# An antibody Fv against a DprA winged helix domain-containing protein

Target, from Pseudoclavibacter sp. RFBB5: MEVGGMNEQITAWVWQQDCQPEDKLTMLAIARCDETGRMPATDLRGVQRLTGATEEEAKASIGRLDFLGLVEFKGSLVVLAGAGDLS

Starting Fv, numbered sequentially along each chain: VH: QVQLVQSGAEVKETGESLNISCKVSGNSFTDSIISWVRQMPGNGLEWMGRIYARDSDTNYRPSFQGHVTISADKSTSTAYLQWRSLKASDTAMYYCARGKGHERPSGSYGPTFKIWGQGTMVTVSS VL: EIVMTQSPLTLPVTPGAPASISCRSSQSLLNEWNNYALDWYLQKPGQSPQLLIYLASTRYSGVPDRFSGSGSGTDFTLKISRVEAEDVGVYYCMQSLRLYDFGQGTRLEIK

Modelled complex:
Amino acid sequence: MEVGGMNEQITAWVWQQDCQPEDKLTMLAIARCDETGRMPATDLRGVQRLTGATEEEAKASIGRLDFLGLVEFKGSLVVLAGAGDLS
Amino acid sequence: QVQLVQSGAEVKETGESLNISCKVSGNSFTDSIISWVRQMPGNGLEWMGRIYARDSDTNYRPSFQGHVTISADKSTSTAYLQWRSLKASDTAMYYCARGKGHERPSGSYGPTFKIWGQGTMVTVSS
Amino acid sequence: EIVMTQSPLTLPVTPGAPASISCRSSQSLLNEWNNYALDWYLQKPGQSPQLLIYLASTRYSGVPDRFSGSGSGTDFTLKISRVEAEDVGVYYCMQSLRLYDFGQGTRLEIK
């Protein structure tokens, strides 16, 4: 984390998106947990810790982001749409 | 931005075939789920069926199964609603609507009707 | 299929007054992501439907904040805090948990 830091390009993309404040915070948390804008779909603890959300709230937030097309599911990962499709 | 442009109004007789279209602008056709929604004169909205443009996976409301066909043509970025034999009760306004499709771990469908076409009026006289 | 029932079917409102529209589903609309798969649409006269509220309570981009959605389980409500003339039209709820089903619509009228 310290050396790689948060990806400035992904974070800049997040700030440009039109969504609810709590959902924007969720996206920022995902970007904070992984500089490539990805996290395991089955492990929301990073988002919970960084946003203060309960597990239920974090799941609902991801569901809203998915509805908006701001996150995508790739296998077992939740991926910010602004991160691109890099394998 | 994504826009849906539908084919023009149709005046037909019972027993005739018909194919109406919904063209998706931009580079978003293959990730689109396109639904068709019927609105009979003076009535509400009724979902008829949908197609995922990527692989042509289709689902129909049971009452429309076998009466209409929904298809997609990737080369023209166009979805179609087709009748082999029109009935007078097919007189209605028909809308196409788009949601973004992608794989999901759940069985829930994502945003489905963010973008709507302008509608195609179909009048069927006996 | 899920039966969606709206009430009232016609809603006359004085300009500036609040409005409330009810939608009930025949089964819970809670999905695996802890959202209620219930959307609200407005069809203004002569226009295509437009999305207002998604996932029960979240306003779509550009929708005025006088519109709000609420509810859980099988009971959902759309509220307009102060009705304006441009709000005239037919309001539909729609479930998106298992394919799609619309409610019958509620026609909002200015009296």

All structures and binding effects here are predicted by computation, not measured.

## CDR-H3 and the light-chain loops

VH Pro105 rests against target Phe73, and VL Leu55 against target Arg64 and Phe67. Would VH Pro105Leu with VL Leu55Ala tighten or loosen the predicted grip?

Loosen it greatly, so the starting design remains the template for further substitutions. No reliable pose emerges. Losing proline may relax the loop, and alanine offers less nonpolar surface, but either could be responsible.

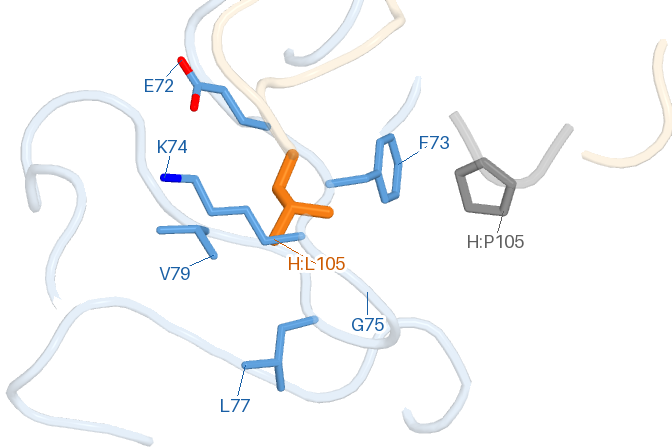
VH Pro105Leu laid onto the template's pose near target Glu72 and Phe73, with the old side chain gray, the new orange and the target blue. Dashes in these pictures mark polar contacts in a single prediction; the text goes by what most predictions agree on, which may be fewer bonds.

VH Lys100 forms a salt bridge with target Glu72, while VH Pro111 grazes target Phe67. Does VH Lys100Arg with VH Pro111His disrupt the modelled association?

No, it is promoted, and this design becomes the template. Arg100 keeps the bridge and hydrogen-bonds to the backbone of target Gly69. His111 lies against target Asp66 and Phe67, hydrogen-bonding to the aspartate. Both may help by bringing hydrogen-bond donors within reach of target oxygens.

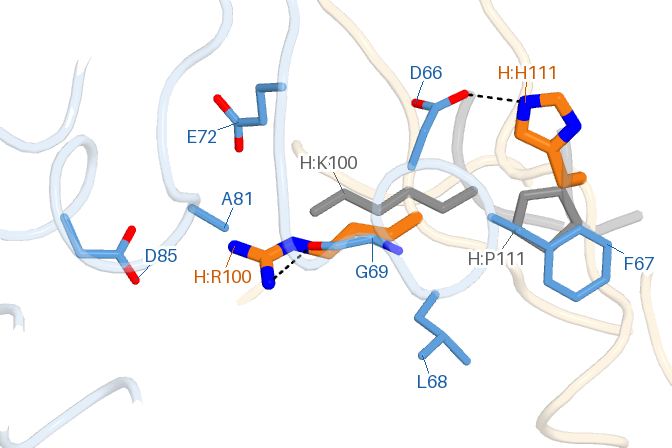
VH Lys100Arg and Pro111His with target Asp66, Phe67, Gly69 and Glu72.

VL Asn35 hydrogen-bonds to the backbone of target Ala60, and VL Leu55 leans on target Arg64. Does the design with VL Asn35Asp and Leu55Phe gain or lose predicted affinity?

It loses a great deal and is dropped. No dependable pose is found. Aspartate lacks asparagine's ability to donate a hydrogen bond to a backbone carbonyl, and phenylalanine may crowd the target helix.

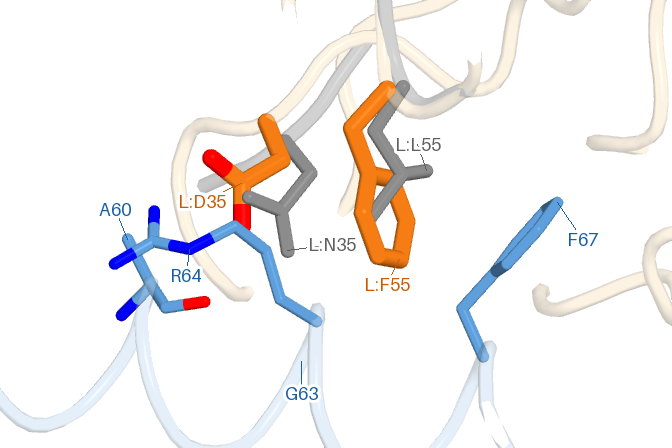
VL Asn35Asp and Leu55Phe laid onto the template's pose beside target Ala60, Arg64 and Phe67.

With the same contacts to target Ala60 and Arg64 at stake, would VL Asn35Leu plus Leu55Asp tighten or loosen the modelled grip?

Loosen it, so the template stays. Leu35 spreads across target Ala60, Gly63, Arg64 and Phe67 but cannot keep the side-chain hydrogen bond. Asp55 meets target Arg64 and Phe67 without forming a salt bridge, so its charge may be poorly compensated.

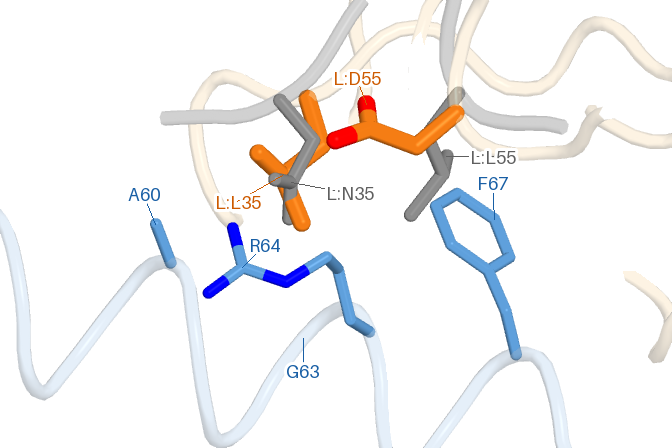
VL Asn35Leu and Leu55Asp with target Ala60, Gly63, Arg64 and Phe67.

VL Leu55 sits against target Arg64, whereas VL Ser96 has no lasting target contact. Does VL Leu55Ile with Ser96Gly disrupt the predicted association?

Yes, it is weakened, and neither substitution is kept. Ile55 touches target Arg64 and Phe67, and Gly96 brushes the latter. However, VH Arg100 loses its salt bridge and VH His111 its hydrogen bond. Altered branching or added flexibility may unsettle the fit.

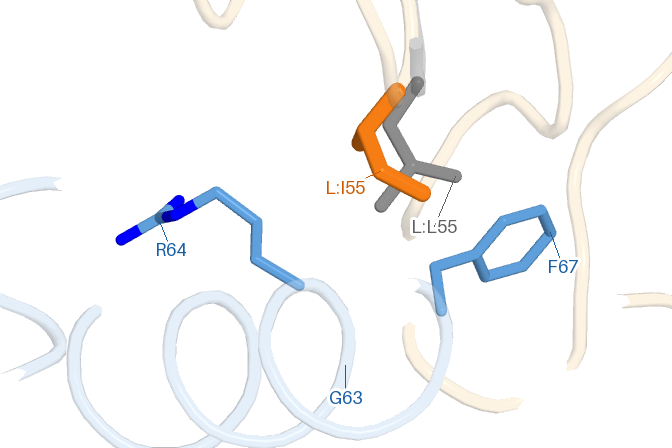
VL Leu55Ile with target Gly63, Arg64 and Phe67.

## The base of CDR-H3 and the CDR-L2 region

VH Phe113 makes no steady contact with the target, and VL Tyr60 lies against target Leu68. Does combining VH Phe113Lys and VL Tyr60Phe raise or lower predicted affinity?

It raises it greatly, giving a new template. Lys113 settles against target Phe67, and their backbones hydrogen-bond. Phe60 keeps the nonpolar contact with target Leu68. Hydrogen bonds from VH His111, VH Lys114 and VL Ser61 disappear, so the gain may reflect better loop seating, though neither substitution can be credited alone.

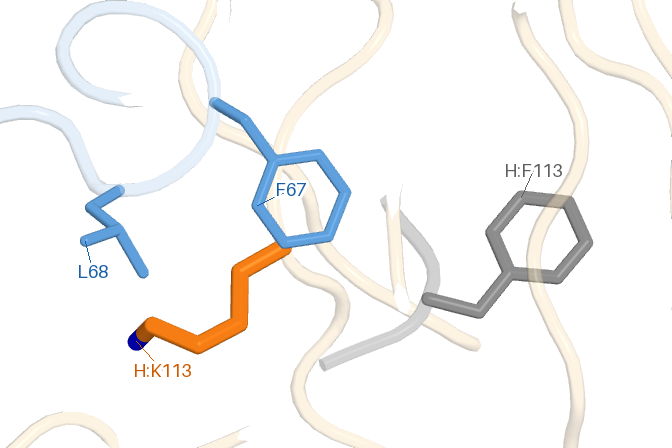
VH Phe113Lys near target Phe67 and Leu68, with the previous binder laid onto the new pose.

VH Thr112 skims target Asp66 and Phe67, while VL Tyr54 covers target Arg64, Phe67 and Leu68. Would VH Thr112Phe with VL Tyr54Met tighten or loosen the predicted grip?

Loosen it sharply, and the design is set aside. Met54 reaches the same residues and Phe112 only grazes target Phe67, but VH Lys113 loses its hold there. Methionine may be a poor replacement for a flat ring, or the bulk at 112 may displace its neighbor.

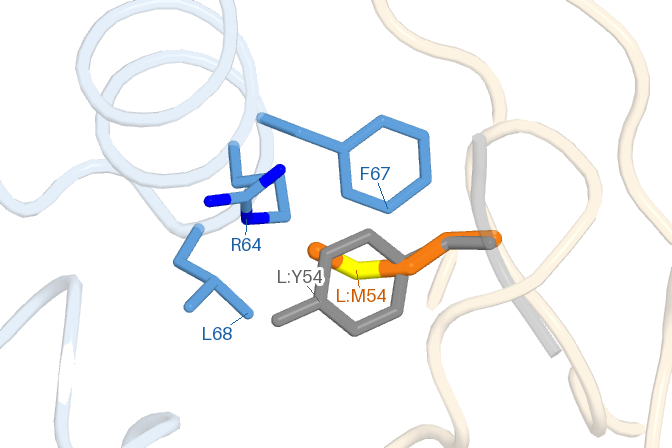
VL Tyr54Met with target Arg64, Phe67 and Leu68.

VH Thr112 lightly contacts target Asp66 and Phe67, as VL Ser61 does target Asp18. Does VH Thr112Ser with VL Ser61Arg disrupt the modelled association?

No, it is essentially unaffected, and the template is retained. Ser112 still brushes target Phe67. Arg61 lies against target Asp18 without a salt bridge, which may explain why the opposite charges bring no evident benefit.

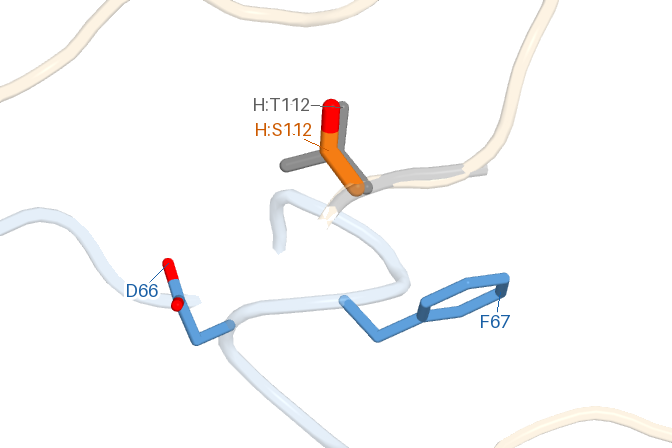
VH Thr112Ser with target Asp66 and Phe67.

VL Trp33 covers target Lys59, Ile62, Gly63 and Phe73, and its backbone hydrogen-bonds to that of target Ala60. The backbone of VL Arg59 hydrogen-bonds to target Gln20. Do VL Trp33Tyr and Arg59Thr bring a gain or a loss in predicted affinity?

Neither; it is roughly conserved, and the template stands. Both hydrogen bonds survive, as backbone bonds can when side chains change. Tyr33 still covers target Gly63 and Phe73, suggesting that a smaller ring can suffice.

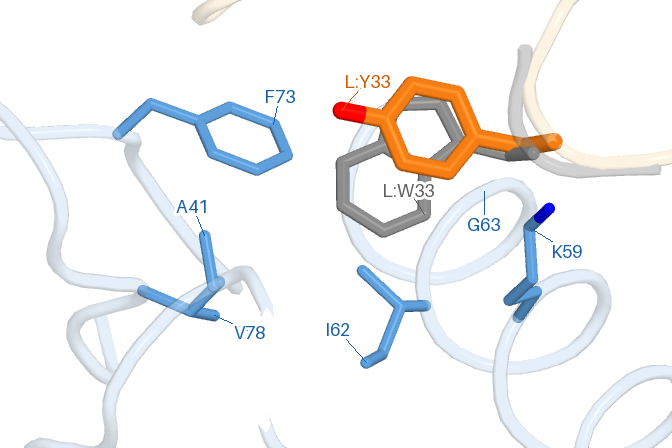
VL Trp33Tyr with target Lys59, Ile62, Gly63 and Phe73.

## The VL framework and nearby loops

VH Arg100 pairs with target Glu72, and VL Tyr54 lies across target Arg64, Phe67 and Leu68. Would VH Arg100Gln with VL Tyr54Asp tighten or loosen the modelled grip?

Loosen it severely, so both are discarded. The complex cannot be placed with confidence. Neutral glutamine cannot form the salt bridge, and aspartate would put a charge against largely nonpolar partners.

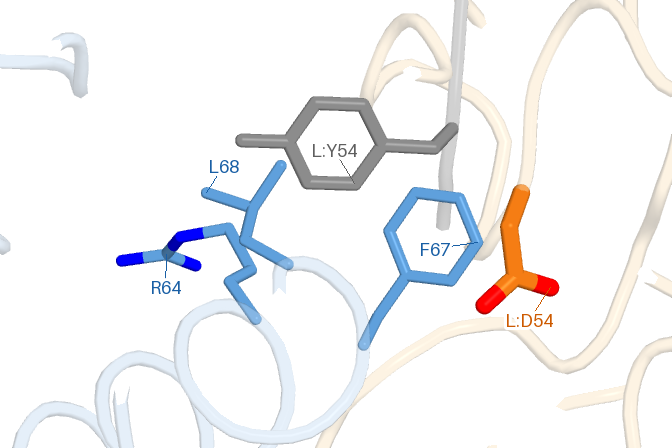
VL Tyr54Asp with target Arg64, Phe67 and Leu68.

VL Trp33 spans the target patch around Gly63 and Phe73, and VL Tyr54 the one around Phe67. Does VL Trp33Phe with Tyr54Lys disrupt the predicted association?

Yes, badly, leaving no credible pose and the template unchanged. Since tyrosine is tolerated at 33, suspicion falls more on Lys54, which would bring positive charge near target Arg64.

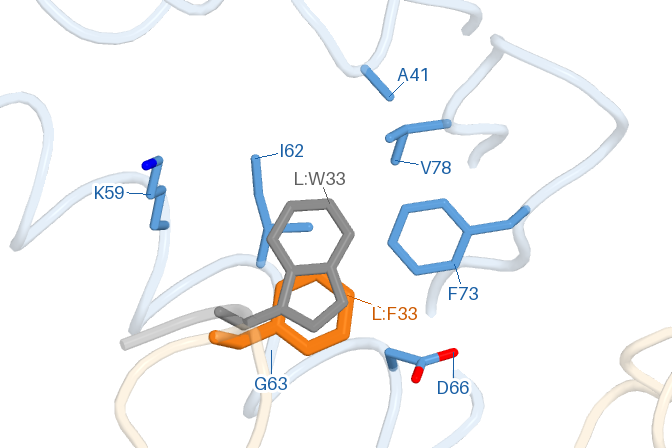
VL Trp33Phe with target Lys59, Ile62, Gly63 and Phe73.

VH Pro105 meets target Phe73, and VL Tyr54 meets target Arg64, Phe67 and Leu68. Does the design with VH Pro105His and VL Tyr54Asn gain or lose predicted affinity?

It loses heavily and is not kept. Its pose is unresolved. Histidine removes proline's backbone constraint, and small, polar asparagine probably cannot cover what tyrosine does.

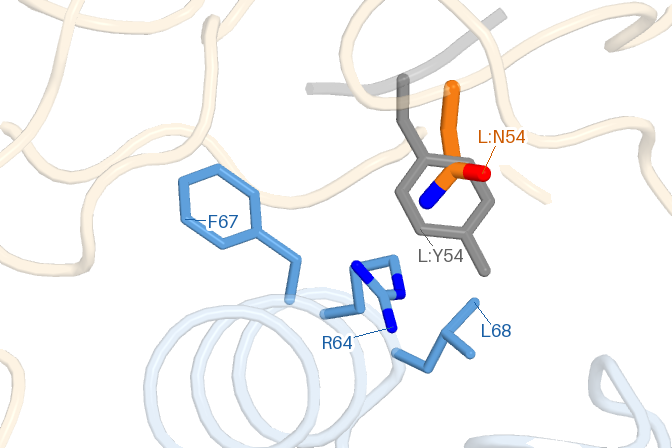
VL Tyr54Asn with target Arg64, Phe67 and Leu68.

VH Arg100 bridges to target Glu72, while VL Tyr54 rests on the target helix at Arg64, Phe67 and Leu68. Would VH Arg100Lys with VL Tyr54Arg tighten or loosen the predicted grip?

Loosen it greatly; the template stays. No trustworthy pose results. Lys100 makes the salt bridge in the starting design, so Arg54 is the likelier cause, perhaps through repulsion from target Arg64.

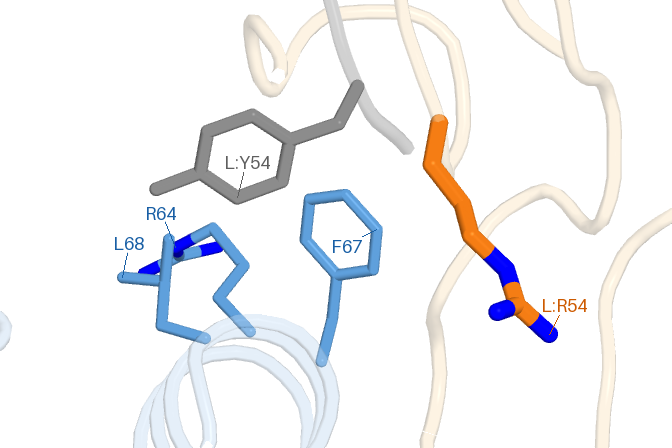
VL Tyr54Arg with target Arg64, Phe67 and Leu68.

## Along the target helix

VH Thr112 grazes target Asp66 and Phe67, and VL Asn35 hydrogen-bonds to the backbone of target Ala60. Does VH Thr112Leu with VL Asn35Glu disrupt the modelled association?

Yes, strongly, and the design is dropped. Leu112 contacts target Phe67 and Leu68, and Glu35 forms a salt bridge with target Arg64. But the pose shifts, breaking the links from VH Arg100 to target Glu72 and from VH His102 to target Asp66. The new contacts apparently cannot repay those losses.

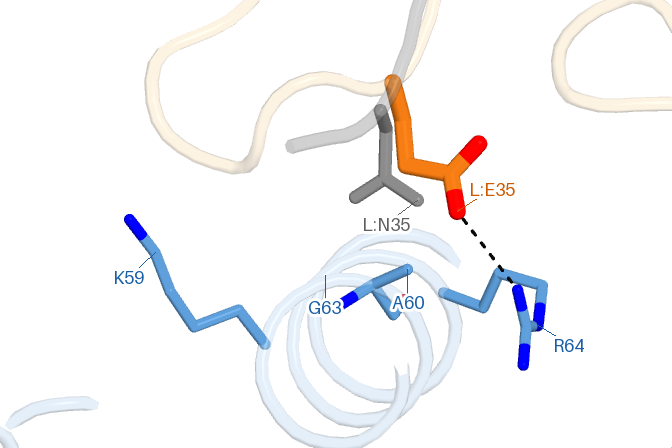
VL Asn35Glu with target Lys59, Ala60 and Arg64.

VH His111 lies against target Phe67, and VL Leu55 against target Arg64. Do VH His111Glu and VL Leu55Trp raise or lower predicted affinity?

They lower it, so neither is carried forward. Trp55 covers target Gly63, Arg64 and Phe67, but Glu111 only skims that phenylalanine and VL Asp39 loses touch with it. Tryptophan may crowd the site, while glutamate may be unwelcome near target Asp66.

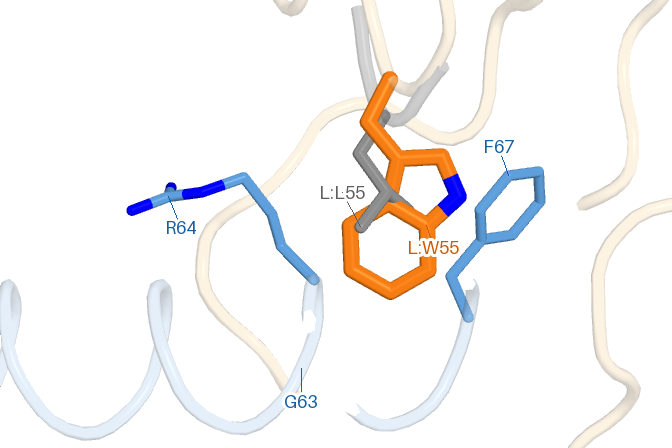
VL Leu55Trp with target Gly63, Arg64 and Phe67.

## What the target wants from a binder

The best design carries VH Lys100Arg, Pro111His and Phe113Lys with VL Tyr60Phe, and is predicted to bind far better than the start.

Its sequence: VH: QVQLVQSGAEVKETGESLNISCKVSGNSFTDSIISWVRQMPGNGLEWMGRIYARDSDTNYRPSFQGHVTISADKSTSTAYLQWRSLKASDTAMYYCARGRGHERPSGSYGHTKKIWGQGTMVTVSS VL: EIVMTQSPLTLPVTPGAPASISCRSSQSLLNEWNNYALDWYLQKPGQSPQLLIYLASTRFSGVPDRFSGSGSGTDFTLKISRVEAEDVGVYYCMQSLRLYDFGQGTRLEIK

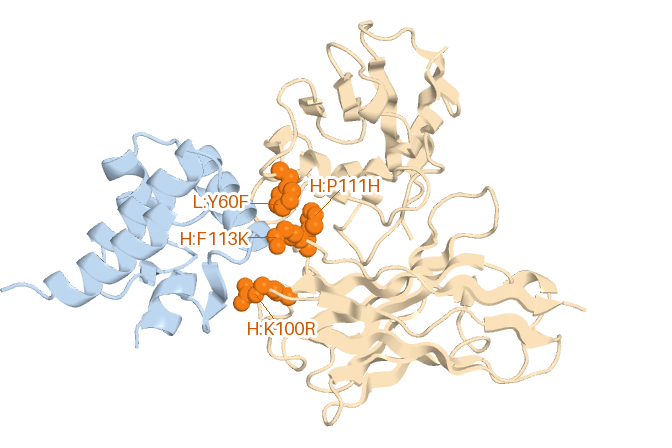
The whole final complex, with the target pale blue, the binder pale orange and side chains that differ from the start as orange spheres.

The predictions favor close, largely nonpolar coverage of target Arg64, Phe67 and Leu68 by VL Leu51, Tyr54, Leu55 and Phe60. VH His111 and Lys113 also meet target Phe67, the lysine through a backbone hydrogen bond as well.

Acidic target residues suit positive charges and hydrogen-bond donors: VH Arg100 for Glu72, and VH His102 and Arg104 for Asp66. Target Phe73 is met by VH Pro105 and an aromatic ring at VL 33, either tryptophan or tyrosine. VL Asn35 supplies a neutral amide for the backbone of target Ala60.

The predictions argue against replacing VL Tyr54, Leu55, Asn35 or VH Pro105, and against bulk at VH 112, although every such substitution comes paired with another. They leave more freedom at VL 59 and 61. Above all, they disfavor adding a contact at the cost of the existing fit.